# Designing an antibody against a PTS EIIB domain

The target is a PTS EIIB type-3 domain-containing protein from Bacillota. EIIB domains belong to the phosphotransferase system, which bacteria use to import and phosphorylate sugars. The site is a helical stretch and its neighbouring loops, where an aromatic patch lies beside charged and polar side chains.

Target sequence: MKILLACNLGMSTSLLVEKIKEEAKKKNIDAEVDAVPFDKVALSVNQTDILLLGPQVRYLVNKFKDQFGDKIPVIEAMNMSDYALLKADNILRDAMDLYNKKK

The binder is an antibody Fv, starting from: VH: QVQLQQSGPELVRPGASVKISCKASGYTFTEYEMNWVKQRPGQGLEWIGWIYPGYGVRKYNEKFKGKATLTVDKSSSTAFMQLSSLTSEDSAVYFCATTTSDGKTYWGQGTTVTVSS VL: DIVMTQAAFSNPVTLGTSASISCRSSKSLLGVKGNPFLYWYLQRPGQSPQLLIYRATNRHSGVPDRFSGSGSGTDFALRISRVEAEDVGVYYCGQDYDFSYTFGTGTKLELK

The two are predicted to dock like this:
């Protein structure tokens, strides 16, 4: 499966991406995890299962659902405190809960 | 009701900079992108860029990168656009505009910038 | 990079007759439920643009029902039944599907 993080331009999310990869491995979830600036999401829509928005761009959730909701099963904003504290276990759990409900 | 009140006309010299303002009322300023649009005399509308005041997220038309700088003051619900290194090509009316959650777009009254030697 | 295309002039119209203004986008503007990210604006001489139609078919509050929008993918039209003198101006289509808010070049409506 593919998990894509959408962030503000110029933000570094590499540490959170790596922590989510580690949590997926611990849980035996075969996941590709990457991050892009919010305005490059359209280039990755194909093959994306879960789109997670950083808190600075969370206002775009409904726009992305309207644009890509038929192609990306889960489109949600990350919880702000989980993002700030790098709680990758919480972020992955919440994303997977939504993903499994869509199946 | 949503209102966008822009600053008054500017007469400026080539090579100078100018900063124009757009004061918002009637909606939550930090929740919606503020767009800026250029219109030269007798010409159509040209999108410059937008700023999301909540976190200062910005997107520029590539044509205006380096020309326009978008900022906000959240405490006064005011958006700003600075135009640098002015030439006669920058003589235009500049509008601010926002689209709120119902999909409706509201426009400021326009600010005329005249670049004259 | 969504390009919006309009003809510079509509056919001149007689008061009380119908007019139609076309707009074409270089990419589909459709949302998931078929609500295109397409807007129509009127700019009367000396005024700022005003919103007429949002999301392709929805009239803004206070816009007369003689204005109607249609289209769904890349081809859009604004129809004005029973044209009145205050309808004279330039009509712009605009899109906000991507993060670049772009406009058509404008179509001038003139009375014959």
């Amino acid at each position: 499966m593919k998990i894509l993080l959408a962030c503000n331009l110029g933000m570094s999310t590499s540490l959170l991406v790596e922590k989510i990869k580690e949590e997926a491995k611990k849980k035996n979830i075969d996941a590709e995890v990457d991050a892009v600036p919010f305005d490059k999401v359209a280039l990755s829509v194909n093959q994306t299962d879960i789109l997670l928005l950083g808190p600075q761009v969370r206002y775009l959730v409904n726009k992305f659902k309207d644009q890509f909701g038929d192609k990306i099963p889960v489109i949600e904003a990350m919880n702000m405190s989980d993002y700030a504290l790098l709680k990758a276990d919480n972020i992955l759990r919440d994303a997977m809960d939504l993903y499994n409900k869509k199946k | 009701q949503v209102q966008l009140q822009q600053s008054g006309p500017e007469l400026v010299r080539p090579g100078a900079s100018v900063k124009i303002s757009c004061k918002a009322s009637g909606y939550t300023f930090t929740e919606y992108e503020m767009n800026w649009v250029k219109q030269r005399p007798g010409q159509g509308l040209e999108w410059i860029g937008w700023i999301y005041p909540g976190y200062g997220v910005r997107k520029y038309n590539e044509k205006f990168k380096g020309k326009a700088t978008l900022t906000v003051d959240k405490s006064s619900s005011t958006a700003f656009m600075q135009l640098s290194s002015l030439t006669s090509e920058d003589s235009a009316v500049y509008f601010c505009a926002t689209t709120t959650s119902d999909g409706k777009t509201y426009w400021g009254q326009g600010t005329t910038v005249t670049v004259s030697s | 990079d969504i390009v919006m295309t309009q003809a510079a002039f509509s056919n001149p119209v007689t008061l009380g007759t119908s007019a139609s203004i076309s707009c074409r986008s270089s990419k589909s503007l459709l949302g998931v439920k078929g609500n295109p990210f397409l807007y129509w604006y009127l700019q009367r001489p000396g005024q700022s643009p005003q919103l007429l139609i949002y999301r392709a078919t929805n009239r803004h509050s206070g816009v007369p029902d003689r204005f109607s929008g249609s289209g769904s993918g890349t081809d859009f039209a604004l129809r004005i039944s029973r044209v009145e003198a205050e309808d004279v101006g330039v009509y712009y289509c605009g899109q906000d599907y991507d993060f670049s808010y772009t406009f058509g070049t404008g179509t001038k409506l003139e009375l014959k």

Residues marked VH or VL are the binder's, and numbering is sequential along each chain. All structures and binding effects described here are computed, not measured.

At the start, VH Glu33 and VH Tyr52 meet target Tyr59, VH Trp50 rests against target Phe38, and VH Lys59 forms a salt bridge with target Asp39. VL Phe99 sits among target Phe38, Asp39, Leu60 and Phe64, while other VL residues engage target Lys63, Asp66 and Gln67. Each step makes one or more swaps in the best design so far, called the reference, and is compared with it.

1. Valine in place of VH Tyr52, lysine in place of VL Phe37, serine in place of VL Tyr97 and tryptophan in place of VL Phe99 together score far below the reference. The original aromatics touch target Tyr59, Asp66, Gln67 and the patch around Phe38. Removing three rings and enlarging a fourth plausibly spoils the fit, but the variant cannot be placed reliably, and no single swap can be blamed.

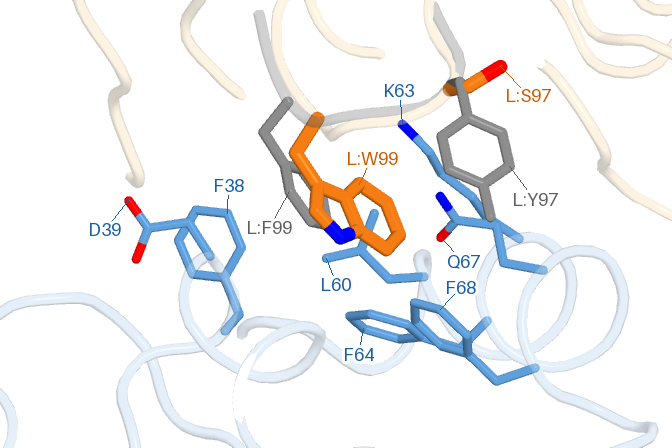
Tryptophan in place of VL Phe99 and serine in place of VL Tyr97, laid onto the reference's pose, with old side chains gray, new ones orange and target residues, including Phe38, Phe64 and Gln67, blue. Throughout, dashed lines are the polar contacts of just the one model drawn; the discussion ignores those that don't recur across predictions.

2. Aspartate in place of VL Val32, in CDR-L1, is predicted to be tolerated, and the reference stays. Valine lies against target Asp66, Gly69 and Asp70. Aspartate keeps a backbone link to Asp66, adds hydrogen bonds to the target's backbone and forms a salt bridge with its Lys71. It also brings a negative charge close to target Asp70, which may cancel those gains.

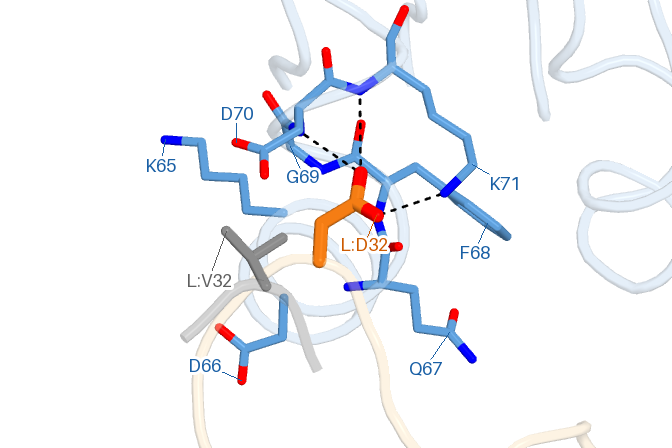
Aspartate in place of VL Val32, beside target Asp66, Asp70 and Lys71.

3. Tyrosine in place of VL Phe37, also in CDR-L1, scores about level with the reference and is not kept. Phenylalanine packs against target Asp66 and Gln67, whereas tyrosine hydrogen-bonds to Asp66. This looks like an even trade of packing for a polar contact.

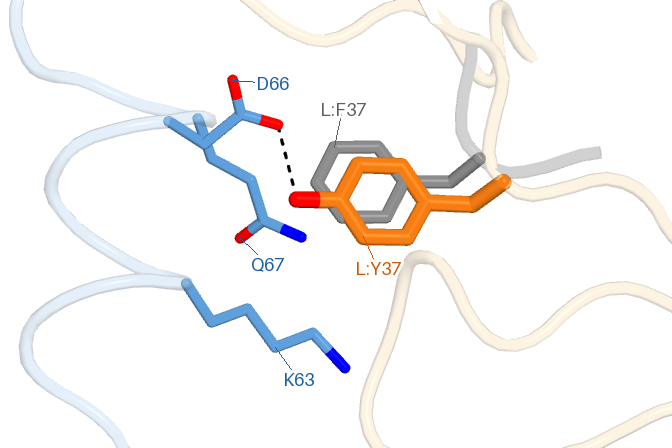
Tyrosine in place of VL Phe37, with target Lys63, Asp66 and Gln67.

4. Lysine in place of VH Tyr52, isoleucine in place of VH Lys104, leucine in place of VL Pro36 and glycine in place of VL Asp98 are jointly predicted to be advantageous, and all four enter the reference. Lysine takes over the packing against target Tyr59, and glycine preserves a backbone hydrogen bond to target Lys63. The other two positions make no lasting target contact before or after. Elsewhere, VH gains packing against target Gln56 and Asp39, while VL gives up some packing and the salt bridge from its Arg55 to target Asp66. This step alone cannot show which swap matters.

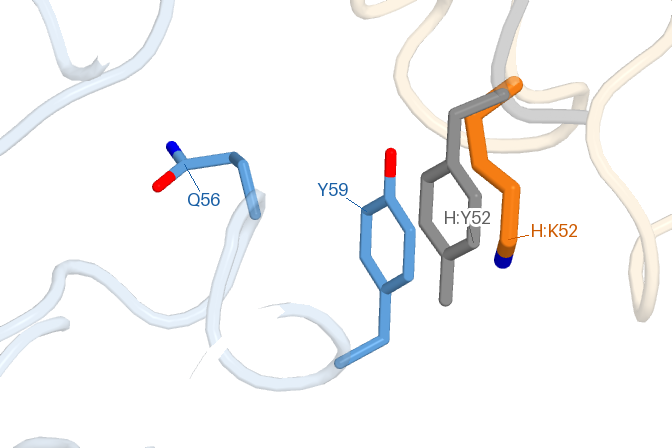
Lysine in place of VH Tyr52, with target Gln56 and Tyr59.

5. Valine in place of VH Lys52, in CDR-H2, is expected to hurt badly. No dependable bound arrangement emerges. Both lysine and tyrosine reach target Tyr59 from here, so a short, branched side chain may be unable to span the gap.

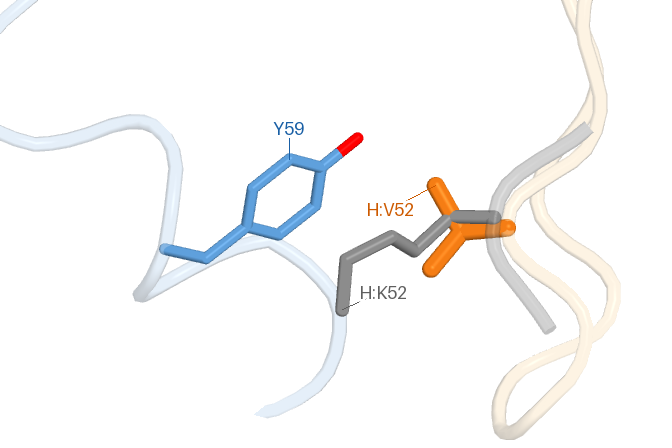
Valine in place of VH Lys52, laid onto the reference's pose beside target Tyr59.

6. Arginine in place of VL Gly98, in CDR-L3, is predicted to be very damaging. Glycine's backbone bonds to target Lys63, while the variant's position on the target is uncertain. A long, positive side chain near that lysine could cause both crowding and repulsion.

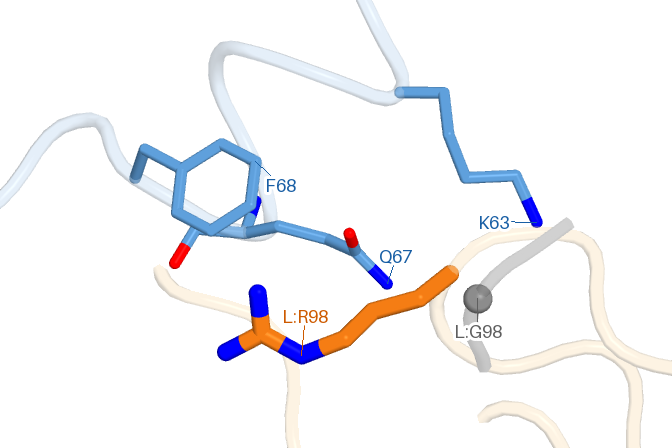
Arginine in place of VL Gly98, laid onto the reference's pose near target Lys63, Gln67 and Phe68.

7. Glycine in place of VH Tyr32, tyrosine in place of VH Lys52, asparagine in place of VL Gly98 and aspartate in place of VL Ser100 score far below the reference as a set. Beforehand, only VH Lys52 and VL Gly98 touch the target consistently, at Tyr59 and Lys63 respectively. The other two might support loop shape, but the new complex is too uncertain for contacts to explain the loss.

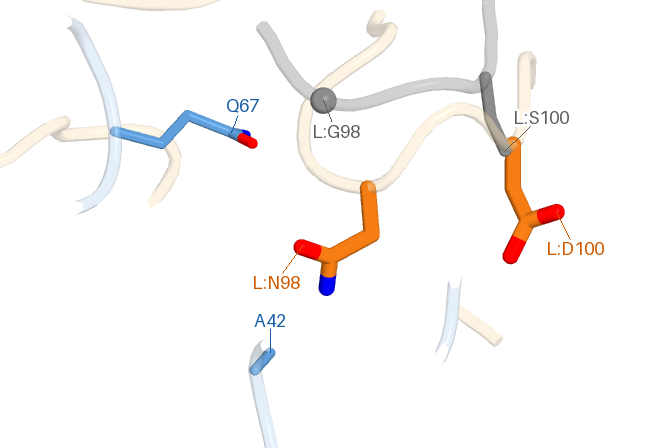
Asparagine in place of VL Gly98 and aspartate in place of VL Ser100, with target Ala42 and Gln67.

8. Aspartate in place of VL Gly98 scores below the reference. This undoes just one swap from step 4, suggesting that glycine contributes to that gain. Both residues make the backbone hydrogen bond to target Lys63, so the contacts do not explain the difference. Glycine may let the loop turn with less strain.

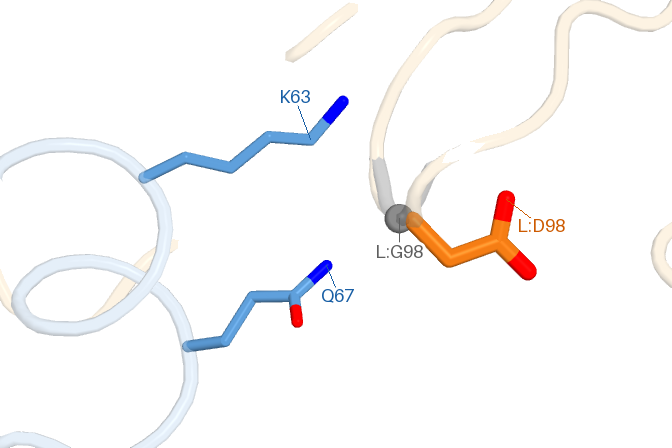
Aspartate in place of VL Gly98, near target Lys63 and Gln67.

9. Phenylalanine in place of VL Gly98 is expected to hurt. The ring reaches target Phe68, but the backbone bond to target Lys63 disappears. With positive, negative and aromatic replacements all trailing glycine, small size or backbone freedom seems to matter more here than charge.

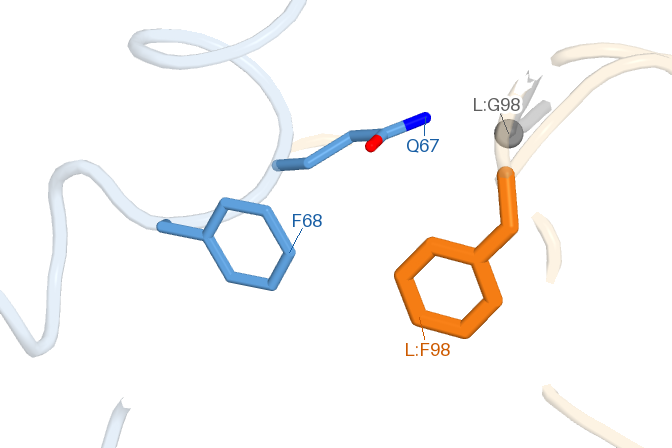
Phenylalanine in place of VL Gly98, with target Gln67 and Phe68.

10. Tyrosine in place of VL Phe37 scores above the reference and is carried forward. Phenylalanine at this stage touches only target Asp66. Tyrosine keeps that packing, adds a hydrogen bond to it and also leans on target Lys63. VL Asn35 and the backbone of VL Val32 gain hydrogen bonds to Asp66 too, though VL Phe99 loses contact with Lys63. The same swap is neutral in step 3, so context matters. Perhaps Asp66, no longer paired with VL Arg55, now has more use for a new donor.

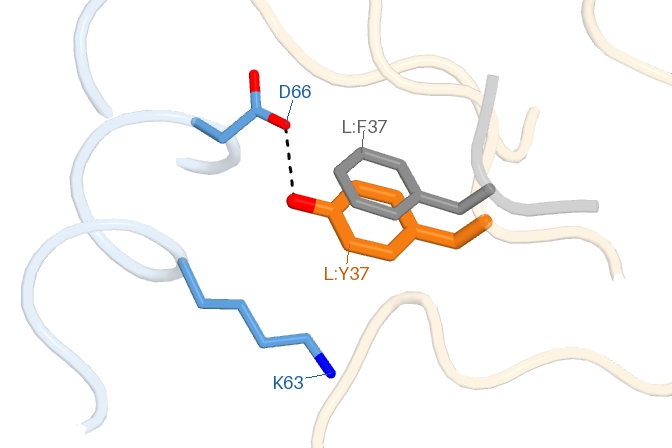
Tyrosine in place of VL Phe37, beside target Lys63 and Asp66.

11. Tyrosine in place of VH Lys52, glycine in place of VL Lys33, asparagine in place of VL Asp96 and phenylalanine in place of VL Tyr97 are together predicted to be highly damaging. Contacts with target Tyr59 and Lys63 persist. However, VL Gly33 lacks lysine's packing against target Asp66, VL Val32 drops a backbone bond to that residue, and VL Phe97 loses one to target Gln67. Asparagine also removes a negative charge beside Lys63. These losses may add up, but their shares are unknown.

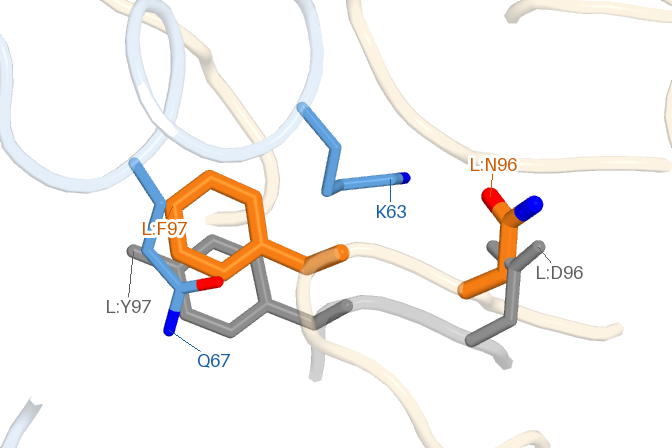
Phenylalanine in place of VL Tyr97 and asparagine in place of VL Asp96, with target Lys63 and Gln67.

12. With tyrosine in place of VL Asn35, in CDR-L1, the design scores below the reference. Asparagine both packs against and hydrogen-bonds to target Asp66, which tyrosine only grazes. Tyrosine can donate a hydrogen bond too, but its hydroxyl probably lies too far out to replace the compact amide.

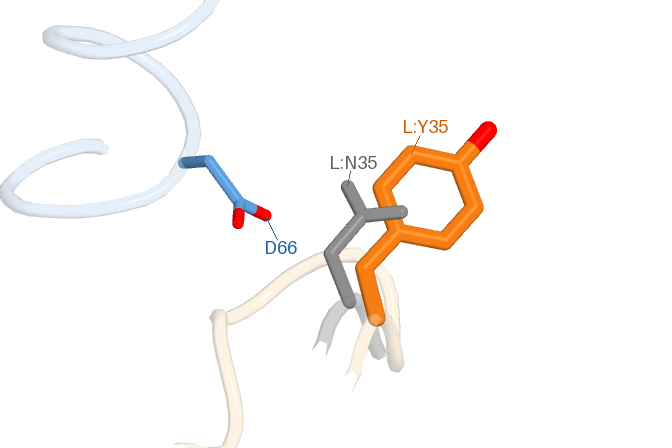
Tyrosine in place of VL Asn35, near target Asp66.

13. Phenylalanine in place of VL Asn35 is expected to hurt severely. This side chain cannot make asparagine's hydrogen bond to target Asp66, and the variant has no trustworthy placement. Both aromatic results suggest that the position suits a small polar residue.

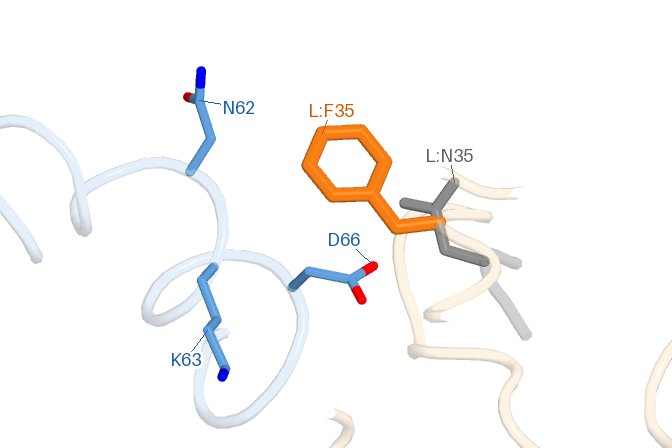
Phenylalanine in place of VL Asn35, with target Asn62, Lys63 and Asp66.

14. Glutamate in place of VH Gly54, in CDR-H2, is expected to help and joins the reference. Neither residue holds a consistent contact with the target, so the interface offers no direct explanation. A less flexible loop or a longer-range charge effect is possible.

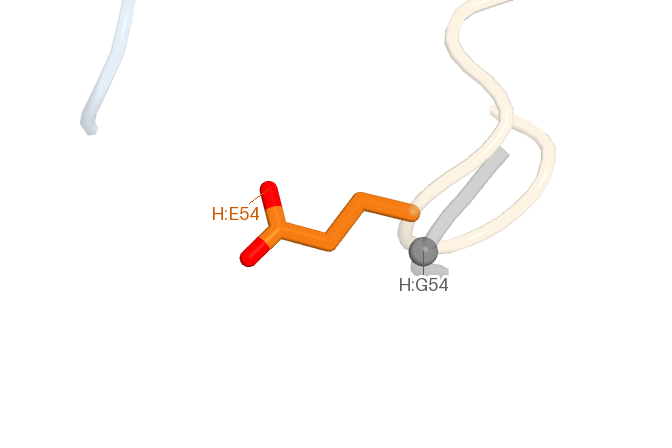
Glutamate in place of VH Gly54, with no target residue close enough to be drawn.

15. Glutamate in place of VL Tyr97, in CDR-L3, scores far below the reference. Tyrosine lies against target Gln67 and bonds to it through the backbone, whereas glutamate hardly reaches it. VL Asn35 also loses its contacts with target Asp66, and VL Tyr37 its packing against target Lys63. The ring may help seat both VL loops, and another negative charge near Asp66 may add to the cost.

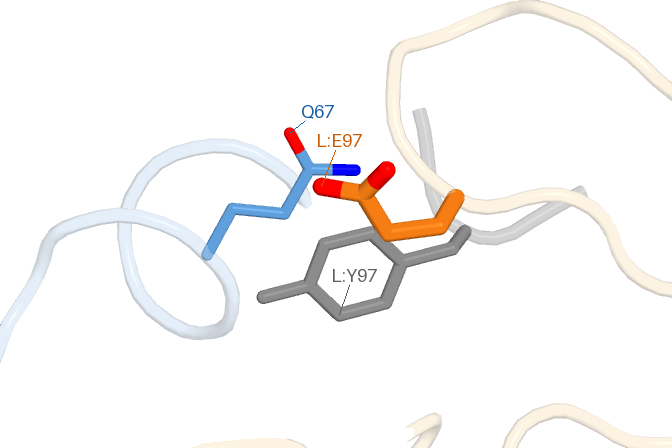
Glutamate in place of VL Tyr97, beside target Gln67.

16. Isoleucine in place of VH Trp50, in CDR-H2, is predicted to be damaging. Tryptophan's contact with target Phe38 vanishes, as do the hydrogen bond from VH Glu33 to target Tyr59 and some CDR-L1 packing. Hydrophobicity alone seems insufficient without the reach of the broad indole ring.

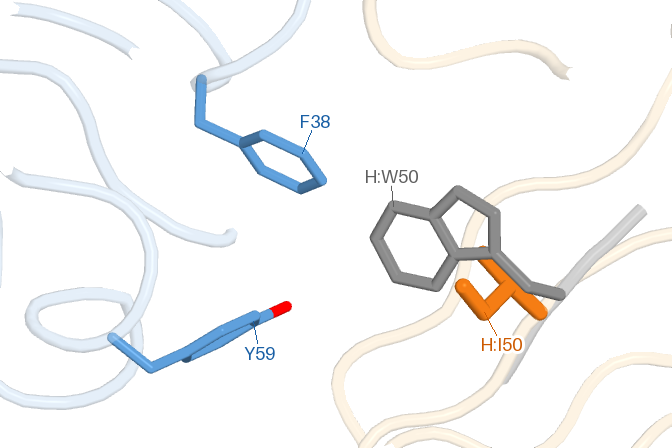
Isoleucine in place of VH Trp50, with target Phe38 and Tyr59.

17. Asparagine in place of VL Phe99, in CDR-L3, scores far below the reference. Phenylalanine nestles among target Phe38, Asp39, Leu60 and Phe64. The variant yields no reliable complex, but a small amide is probably a poor match for this largely nonpolar patch.

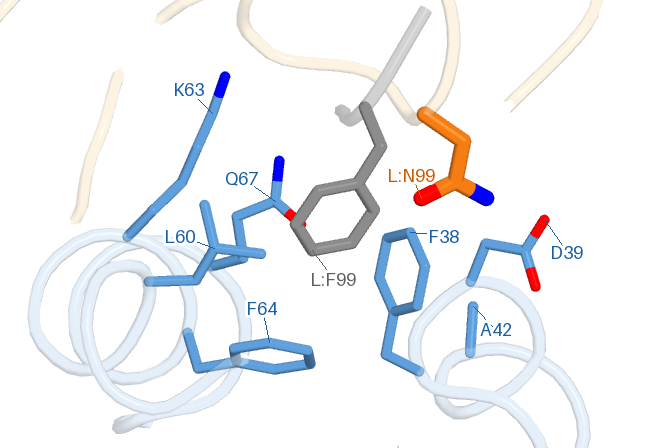
Asparagine in place of VL Phe99, laid onto the reference's pose among target Phe38, Asp39, Leu60 and Phe64.

The best design overall is the one from step 14, which scores far above the start and has a confidently predicted interface. It carries VH Lys52, VH Ile104, VL Leu36 and VL Gly98 from step 4, VL Tyr37 from step 10, and VH Glu54.

Final sequence: VH: QVQLQQSGPELVRPGASVKISCKASGYTFTEYEMNWVKQRPGQGLEWIGWIKPEYGVRKYNEKFKGKATLTVDKSSSTAFMQLSSLTSEDSAVYFCATTTSDGITYWGQGTTVTVSS VL: DIVMTQAAFSNPVTLGTSASISCRSSKSLLGVKGNLYLYWYLQRPGQSPQLLIYRATNRHSGVPDRFSGSGSGTDFALRISRVEAEDVGVYYCGQDYGFSYTFGTGTKLELK

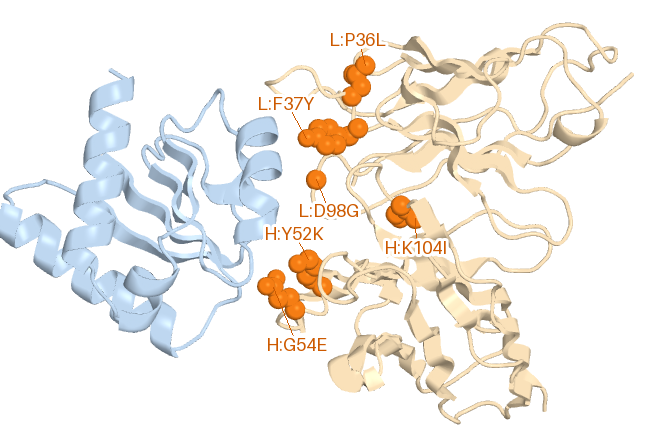
The whole final complex, with the target pale blue, the binder pale orange and the side chains that differ from the start as orange spheres.

Against this target, the predictions favor large aromatics at the nonpolar patch: VH Trp50 on target Phe38, and VL Phe99 among target Phe38, Leu60 and Phe64. Target Tyr59 is met by VH Glu33 and a side chain with enough reach at VH 52, although lysine and tyrosine are never compared there in isolation. The modelled salt bridges from VH Lys59 to target Asp39 and from VL Asp96 to target Lys63 are not tested alone either. Glutamate is favored at VH 54, for reasons that remain unclear.

On the polar side, the predictions favor hydrogen-bond donors around target Asp66, with a compact asparagine at VL 35 and, in this background, tyrosine at VL 37. They also favor VL Tyr97 against target Gln67 and glycine at VL 98, whose backbone meets target Lys63. The swaps they argue against are short, branched residues at VH 50 or 52, rings at VL 35, glutamate at VL 97, added bulk at VL 98 and a small polar residue at VL 99.